Q: The target is a bacterial rhodanese-like domain protein: MKTIDLAALRAALASSGAAMLLEALPERYFREGHLPGAVHFPHDNVAARAAAVLPDRRARIVVYCASDTCKNSHQAAEELVRLGYEDVAVFVGGKKEWLAAGLPLETEVR

The starting antibody Fv, numbered sequentially along each chain, is: VH: QVQLVQSGAEVKKPGASVKVSCKASGYTFTHQDDNWVRQAPRQGLEWMGMIIDVLDTPRYAQKFKDRVTMTRDTSTSTVYMELSSLRSEDTAVYYCAREPPIGSSEGGMRYWGQGTLVTVSS VL: DIVMTQTPLSLSVTPGQPASISCRSSESLLGLNGKSELYWYLHKPGQPPQLLIYLASNRASGVPDRFSGSGSGTDFTLKISRVEAEDVGVYYCMQGIQILLTFGGGTKVEIK

The two are predicted to dock like this:
Amino acid sequence: MKTIDLAALRAALASSGAAMLLEALPERYFREGHLPGAVHFPHDNVAARAAAVLPDRRARIVVYCASDTCKNSHQAAEELVRLGYEDVAVFVGGKKEWLAAGLPLETEVR
Amino acid sequence: QVQLVQSGAEVKKPGASVKVSCKASGYTFTHQDDNWVRQAPRQGLEWMGMIIDVLDTPRYAQKFKDRVTMTRDTSTSTVYMELSSLRSEDTAVYYCAREPPIGSSEGGMRYWGQGTLVTVSS
Amino acid sequence: DIVMTQTPLSLSVTPGQPASISCRSSESLLGLNGKSELYWYLHKPGQPPQLLIYLASNRASGVPDRFSGSGSGTDFTLKISRVEAEDVGVYYCMQGIQILLTFGGGTKVEIK
């Protein structure tokens, strides 16, 4: 599974028209705070939502969850690859690494 | 099997504080939230607050936020709830409750401690 | 805060007869994934609360199949197909869509 570190993620998010950023956590945690621009994308509902949320199989996709011990992001990313998505990476450090770097969360729901 | 074992009953005077412990055993952790719920005599269930594991931070019901502190000691698998400036209306049974791991397809407060009676009387 | 309103406040039921409890929320509990974040608990005197139903309609492990949950969005129902003596207690709904979590006021179920 391809991974992306914090610096590369921040660069990708700063680019116009860049990666689709997906949070693979239960909705309650998404509403409490998520990385800026993230879309709620729980690991246990990937097949049902993928076509609606990610209509372009060539899109650059980054998936994250809670921390480096959280398996949800890897599970969601693996399922996306099985469904034919071509450019999927995991931000392994997750929400915990983002917060430890002093970066803000957003509460806007998309 | 998941077990939550709480500290014993307490009798306190108004103005004092109480700290209730809740020790978890019987499973390997990943990420789980811990809640505290109370019931006063002839009252309904009242959610007091939780520790949000993902954010490593507590969130408190507005009614309690100035008097409650919830903490976790991961080395002993124990969570604590401390309520200060006790009043007679704080007489209640206090429960710790734990949700399934965040990777589970289940939800809700699945695992409950046995309850701790706190009596506040002058 | 999301307000949870239960009706009726109490029920007196002949053993073996059905019971139905309503829960309404002040805001939609429907998540972005199409599941409603509504939970049912039973609180028997002298025991901790017990989770009966999660995500509106799923029975928790060990809960008898005479219990069923239904509804979506703001209107939810817990049904007991045949009330037994062991079902006596106070039933609570709870929303999980938004922290701070909130319980309904409870519905007391008694045997007559």

A: All the structures and binding effects discussed here are computed predictions, not measurements.

Q: What do H:Arg59Leu in the heavy chain and L:Leu101His in the light chain do together?

A: H:Arg59 forms a salt bridge with target Glu32, and L:Leu101 grazes target Arg28. The pair is predicted to impair binding severely, so the starting design stays as the baseline. No reliable bound structure emerges. Losing the charge pair is a plausible cause, though neither edit is isolated.

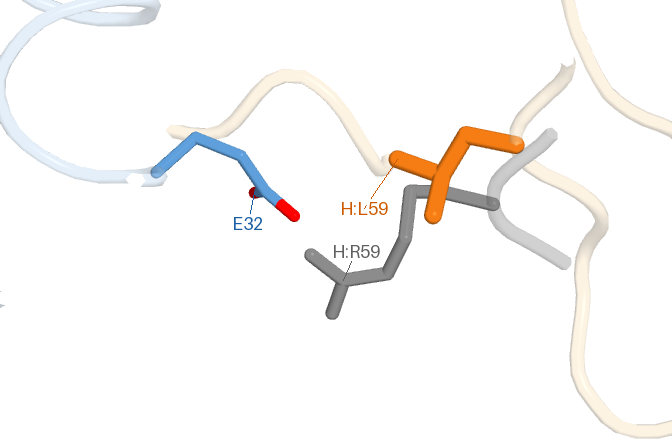
H:Arg59Leu beside target Glu32, with the old side chain gray, the new one orange and the target's residues blue. Throughout, dashed lines are the polar contacts of just the one model drawn; only those that persist from model to model count as bonds in the text.

Q: What about H:His31Val?

A: The histidine rests on target Ala66 and hydrogen-bonds to Ser67 and Thr69. The edit is computed to be unfavorable. Valine keeps only the Ala66 contact, which suggests that these target hydroxyls need a polar partner.

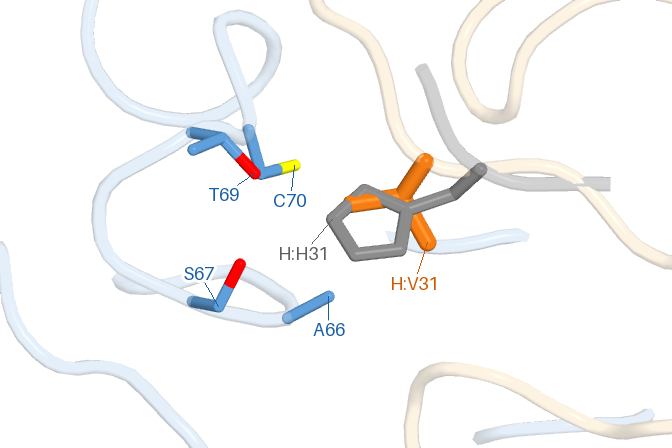
H:His31Val with target Ala66, Ser67, Thr69 and Cys70.

Q: And H:Ile102Phe with L:Ile97Leu?

A: H:Ile102 lies against target Leu25, Pro26 and Tyr29, while L:Ile97 skims target Glu27, Arg28 and Arg31. The pair is predicted to be harmless, but is not kept. Phenylalanine meets target Tyr29 and Ala66, and leucine meets Arg31, perhaps an even trade in packing.

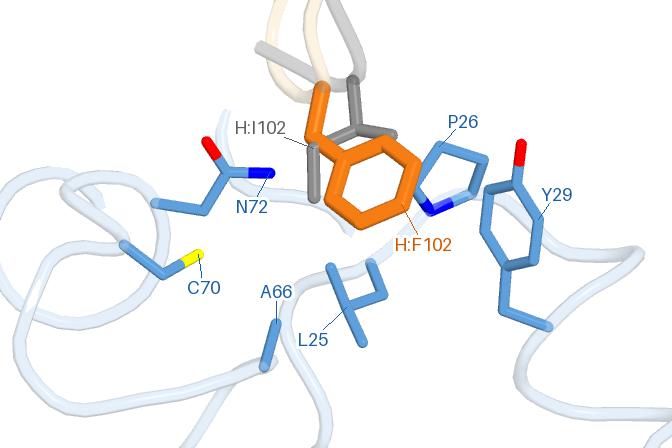
H:Ile102Phe near target Leu25, Pro26, Tyr29 and Ala66.

Q: How do H:Arg59Glu and L:Gly31Arg fare?

A: H:Arg59 pairs with target Glu32, and L:Gly31 hardly reaches target Glu27. This variant is predicted to destabilize the complex greatly, and its binding geometry is uncertain. Placing one carboxylate opposite another probably causes repulsion, although the added arginine may also contribute.

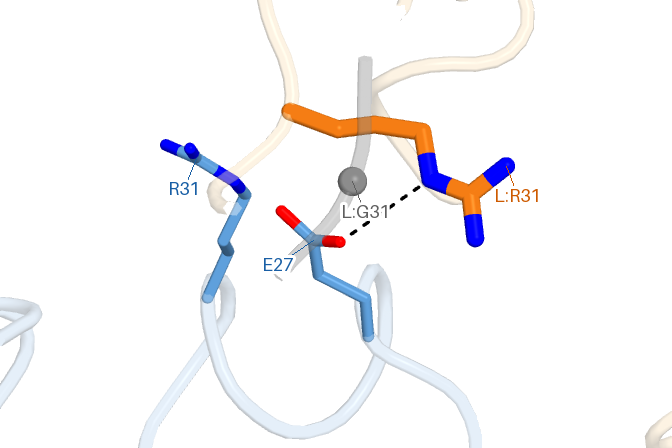
L:Gly31Arg with target Glu27 and Arg31.

Q: What does H:Gly103Asp do?

A: The glycine's backbone hydrogen-bonds to target His43. The edit is predicted to improve binding and enters the baseline. That bond persists, H:Asp53 gains a backbone hydrogen bond to target Lys96, and H:His31 loses its bond to target Thr69. These contacts do not clearly explain the gain.

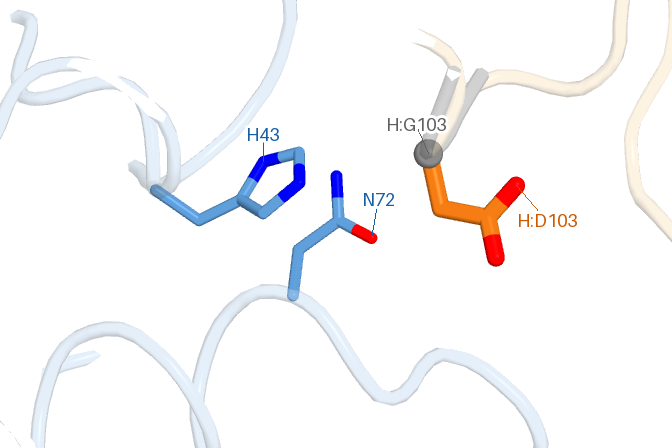
H:Gly103Asp beside target His43 and Asn72.

Q: What happens with H:Met50Gln and H:Val54Gln?

A: H:Met50 brushes target Arg28, and H:Val54 sits against target Tyr29, Ala66 and Lys95. The variant is predicted to bind far more weakly. H:Gln54 keeps those neighbors and hydrogen-bonds to target Lys95, but H:Gln50 finds no lasting partner and the H:Asp53 bond disappears. Burying polar amides may be costly, at either position or both.

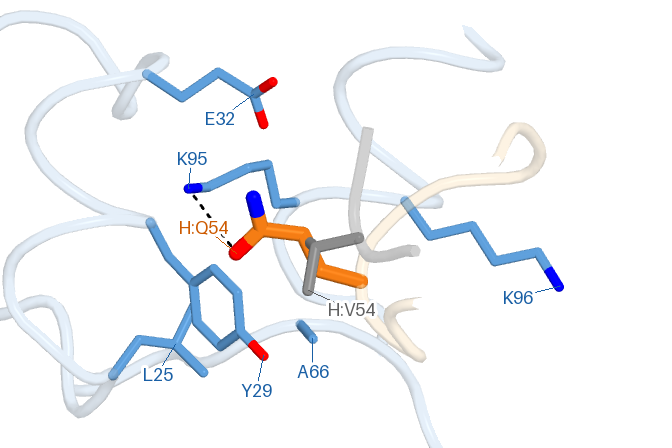
H:Val54Gln among target Tyr29, Ala66, Lys95 and Lys96.

Q: And H:Val54Tyr with H:Ile102Phe?

A: The valine occupies that same patch; the isoleucine now touches target Leu25, Tyr29 and Cys70, with a backbone bond to Asn72. The pair is computed to be neutral, so the baseline stands. Tyrosine hydrogen-bonds to target Lys95, and phenylalanine swaps target Cys70 for Ala66. H:His31 shifts from target Ala66 and Ser67 toward Thr69, so gains and losses may cancel.

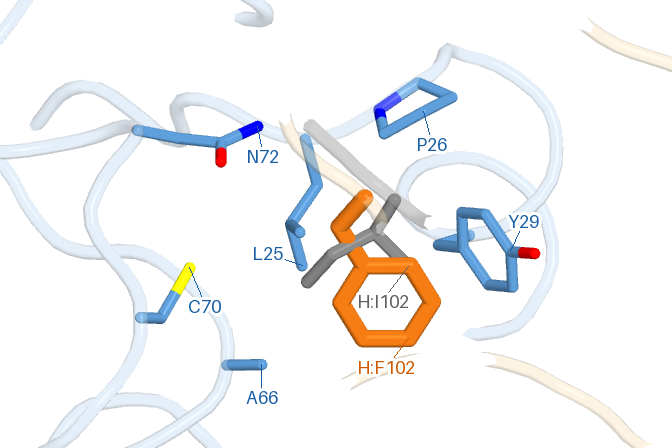
H:Ile102Phe with target Leu25, Tyr29, Ala66, Cys70 and Asn72.

Q: What about H:Arg59Lys?

A: The arginine supplies the salt bridge to target Glu32. Lysine is predicted to be harmful. The bridge survives, but H:Asp53, H:Val54 and H:Leu55 lose contacts with target Lys96, Lys95 and Glu32, respectively. Charge alone seems insufficient; arginine's longer reach and flat guanidinium group may help seat the loop.

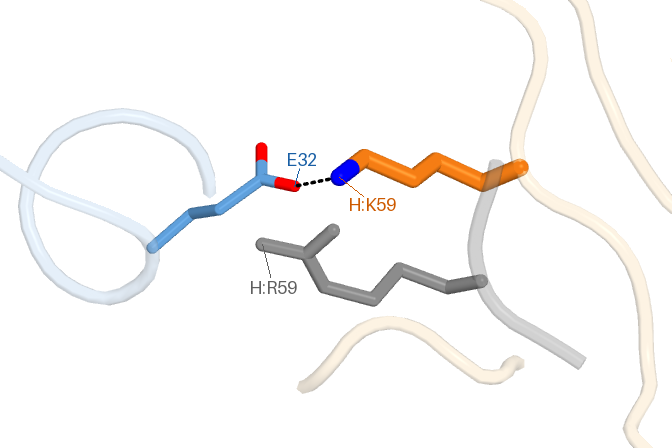
H:Arg59Lys beside target Glu32.

Q: And H:Val54Tyr alone?

A: The valine contacts target Tyr29, Ala66 and Lys95. Predicted binding is about unchanged, and the edit is left out. Tyrosine adds packing with target Lys96 and a hydrogen bond to Lys95, possibly offset by contacts lost at H:His31 and H:Asp53.

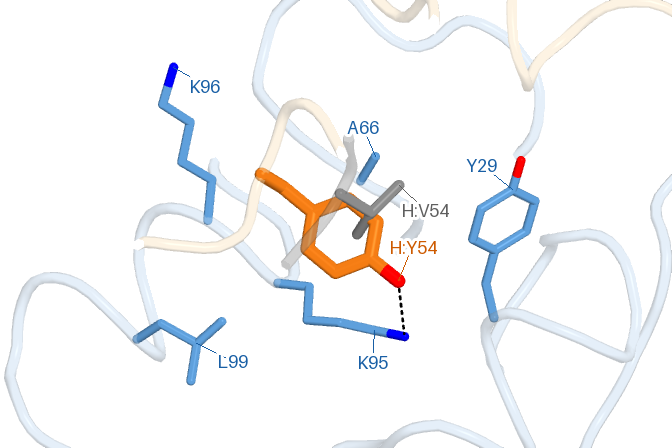
H:Val54Tyr with target Tyr29, Ala66, Lys95 and Lys96.

Q: How about H:Val54Phe with L:Gly31Ser?

A: The valine lies on the patch around target Tyr29, and the glycine only grazes target Glu27. Together the edits are predicted to stabilize the complex, and both join the baseline. Phenylalanine keeps valine's partners and serine hydrogen-bonds to target Glu27, although H:Asp33 loses its salt bridge to target Arg28. Fuller nonpolar packing, the new bond, or both could account for the gain.

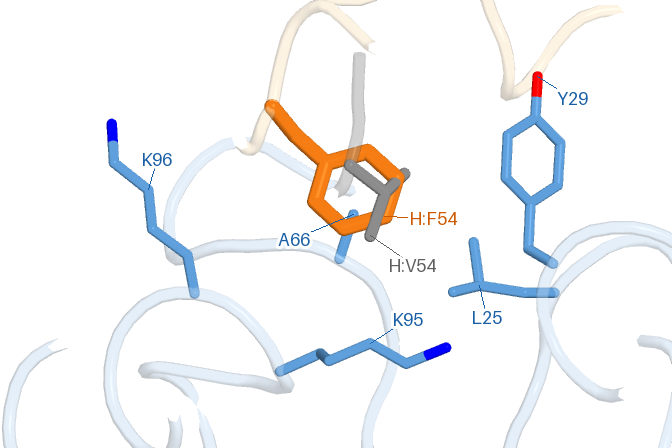
H:Val54Phe among target Leu25, Tyr29, Ala66 and Lys95.

Q: What does L:Asn33Leu do?

A: The asparagine touches target Pro42 and hydrogen-bonds to Asp44. The edit is predicted to impair binding. Leucine lies against target His40, Pro42, Asn45 and Arg49, but the hydrogen bond goes, as does the salt bridge from L:Lys35 to target Asp44. A purely nonpolar side chain seems ill suited to this polar surface.

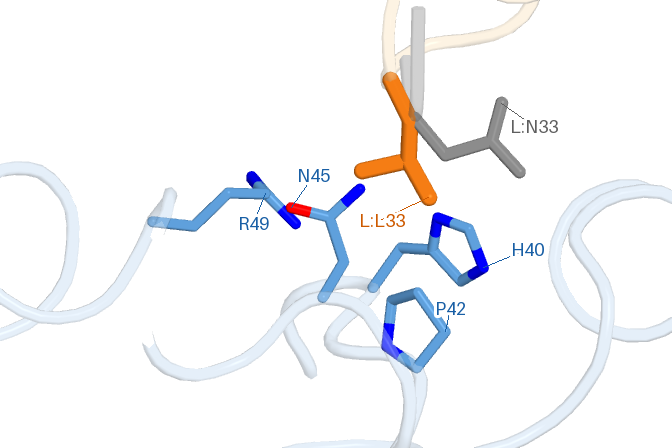
L:Asn33Leu near target His40, Pro42, Asn45 and Arg49, with the old binder overlaid on the new pose.

Q: And L:Asn33Leu together with L:Ile97Trp?

A: L:Asn33 bonds to target Asp44, while L:Ile97 contacts target Glu27 and Arg31 and shares a backbone hydrogen bond with Arg28. The combination is computed to be unfavorable. Tryptophan engages only target Arg31, and leucine meets Pro42 and Arg49. The links to target Asp44 vanish again, apparently without compensation from the larger ring.

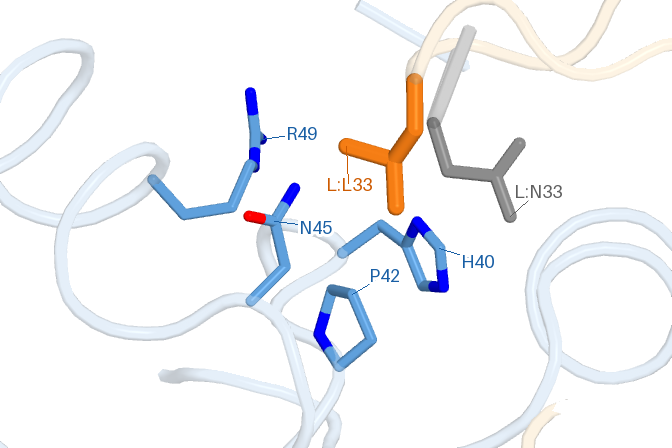
L:Asn33Leu near target Pro42 and Arg49, with the old binder superimposed on the new pose.

Q: What about L:Ser31Lys with L:Asn33Thr?

A: The old residues hydrogen-bond to target Glu27 and Asp44, respectively. The pair is predicted to be harmless, leaving the baseline as it is. Lysine rests against target Glu27 and threonine against Asn45. The links to target Asp44 disappear here too, so their loss alone may not explain leucine's result. Threonine's smaller, polar side chain may fit better, or lysine may compensate.

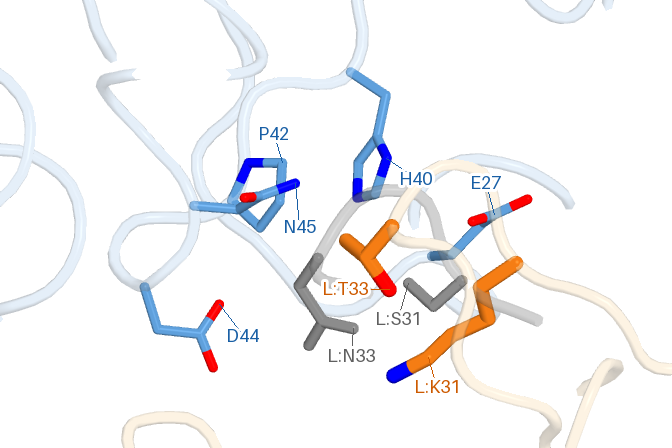
L:Ser31Lys and L:Asn33Thr with target Glu27, Asp44 and Asn45.

Q: How does L:Leu32Tyr fare?

A: The leucine touches target His40, Pro42 and Arg49, with backbone bonds to Glu27 and Asn45. The edit is computed to be neutral and is not adopted. Tyrosine retains the contacts with target Glu27, His40 and Arg49, suggesting room for a ring but no benefit from it.

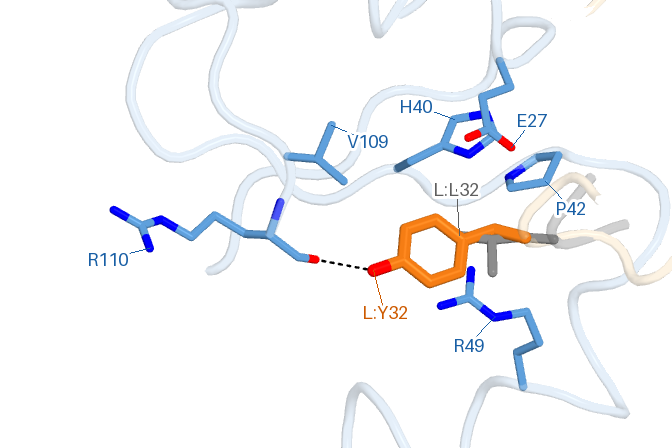
L:Leu32Tyr beside target Glu27, His40, Pro42 and Arg49.

Q: And H:Met50Tyr with H:Asp103Ile?

A: Both old residues make only glancing contact, methionine with target Arg28 and aspartate with His43, Lys71 and Asn72. The variant is predicted to bind more weakly. Tyrosine hydrogen-bonds to target Arg28, and isoleucine covers His43, Lys71, Asn72 and Gln75, while H:Arg59 and L:Ile99 lose some packing. Shielding polar groups from water may cost more than the added contacts repay, but neither edit can be singled out.

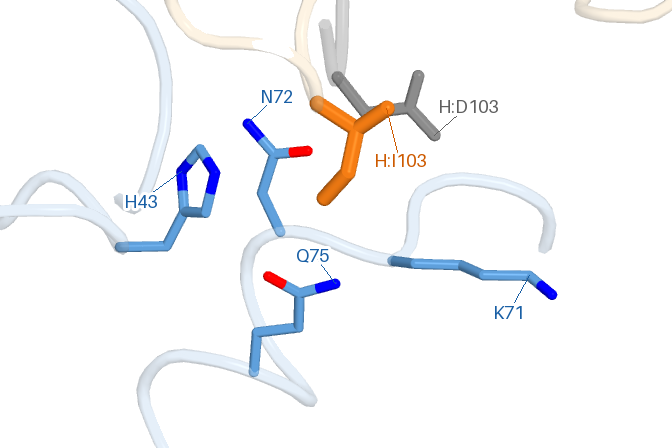
H:Asp103Ile with target His43, Lys71, Asn72 and Gln75.

Q: What does H:His31Asn do?

A: In this baseline the histidine hydrogen-bonds to target Thr69. The edit is predicted to make little difference, and histidine stays. Asparagine preserves the bond, which valine cannot, supporting the idea that hydrogen bonding matters more here than the ring.

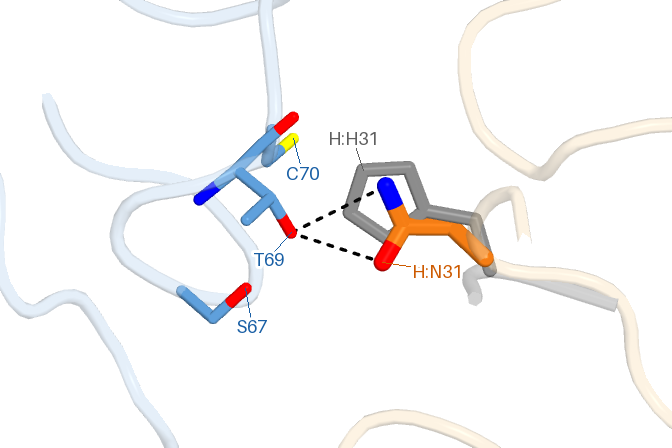
H:His31Asn near target Ser67, Thr69 and Cys70.

Q: What about H:Ile102Phe with L:Leu32Thr?

A: The isoleucine contacts target Leu25 and Tyr29, and the leucine lies against target His40, Pro42 and Arg49. The pair is predicted to be helpful and is carried forward. Phenylalanine adds target Pro26 and Ala66, threonine keeps the backbone bonds and hydrogen-bonds to target His40, and H:Asp33 regains its bridge to target Arg28. The other variants with H:Phe102 are neutral, which hints at threonine, but their backgrounds differ and the credit cannot be assigned.

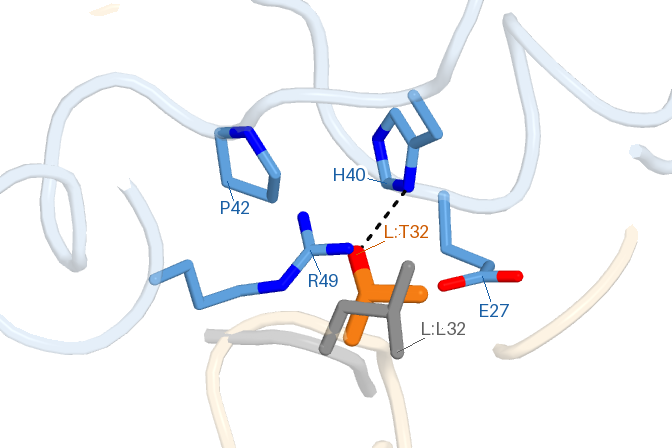
L:Leu32Thr with target Glu27, His40, Pro42 and Arg49.

Q: Which design is best overall?

A: The one carrying H:Val54Phe, H:Ile102Phe, H:Gly103Asp, L:Gly31Ser and L:Leu32Thr. It is predicted to bind far more tightly than the start, with a confidently modelled interface.

Its sequence is: VH: QVQLVQSGAEVKKPGASVKVSCKASGYTFTHQDDNWVRQAPRQGLEWMGMIIDFLDTPRYAQKFKDRVTMTRDTSTSTVYMELSSLRSEDTAVYYCAREPPFDSSEGGMRYWGQGTLVTVSS VL: DIVMTQTPLSLSVTPGQPASISCRSSESLLSTNGKSELYWYLHKPGQPPQLLIYLASNRASGVPDRFSGSGSGTDFTLKISRVEAEDVGVYYCMQGIQILLTFGGGTKVEIK

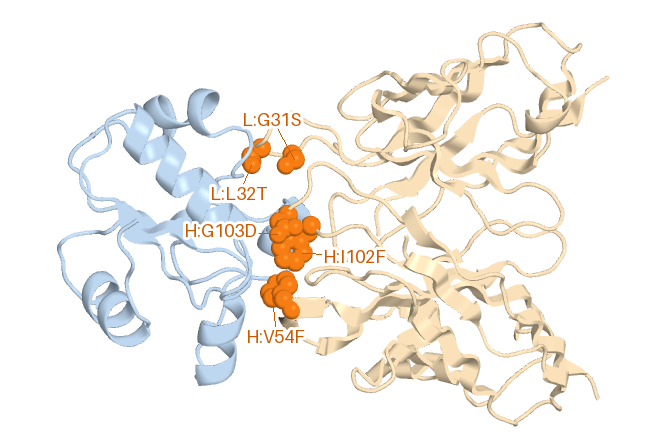
The final complex, with the target pale blue, the binder pale orange and side chains that differ from the start as orange spheres.

Q: What does this target want from a binder?

A: The predictions favor nonpolar packing around target Tyr29, supplied by H:Phe54, H:Phe102 and L:Ile99, with matched charges alongside: H:Asp33 and H:Glu99 for target Arg28, and H:Arg59, in preference to lysine, for target Glu32.

Around that patch they favor polar side chains: H:His31 or asparagine for target Thr69, L:Ser31 for target Glu27, and L:Thr32 for target His40. L:Asn33 and L:Lys35 engage target Asp44, though those links appear replaceable, and H:Asp103 is preferred to glycine for unclear reasons.

They disfavor replacing H:Arg59, putting nonpolar residues in place of H:His31 or L:Asn33, and both paired variants that alter H:Met50. Extra contacts alone do not ensure tighter predicted binding.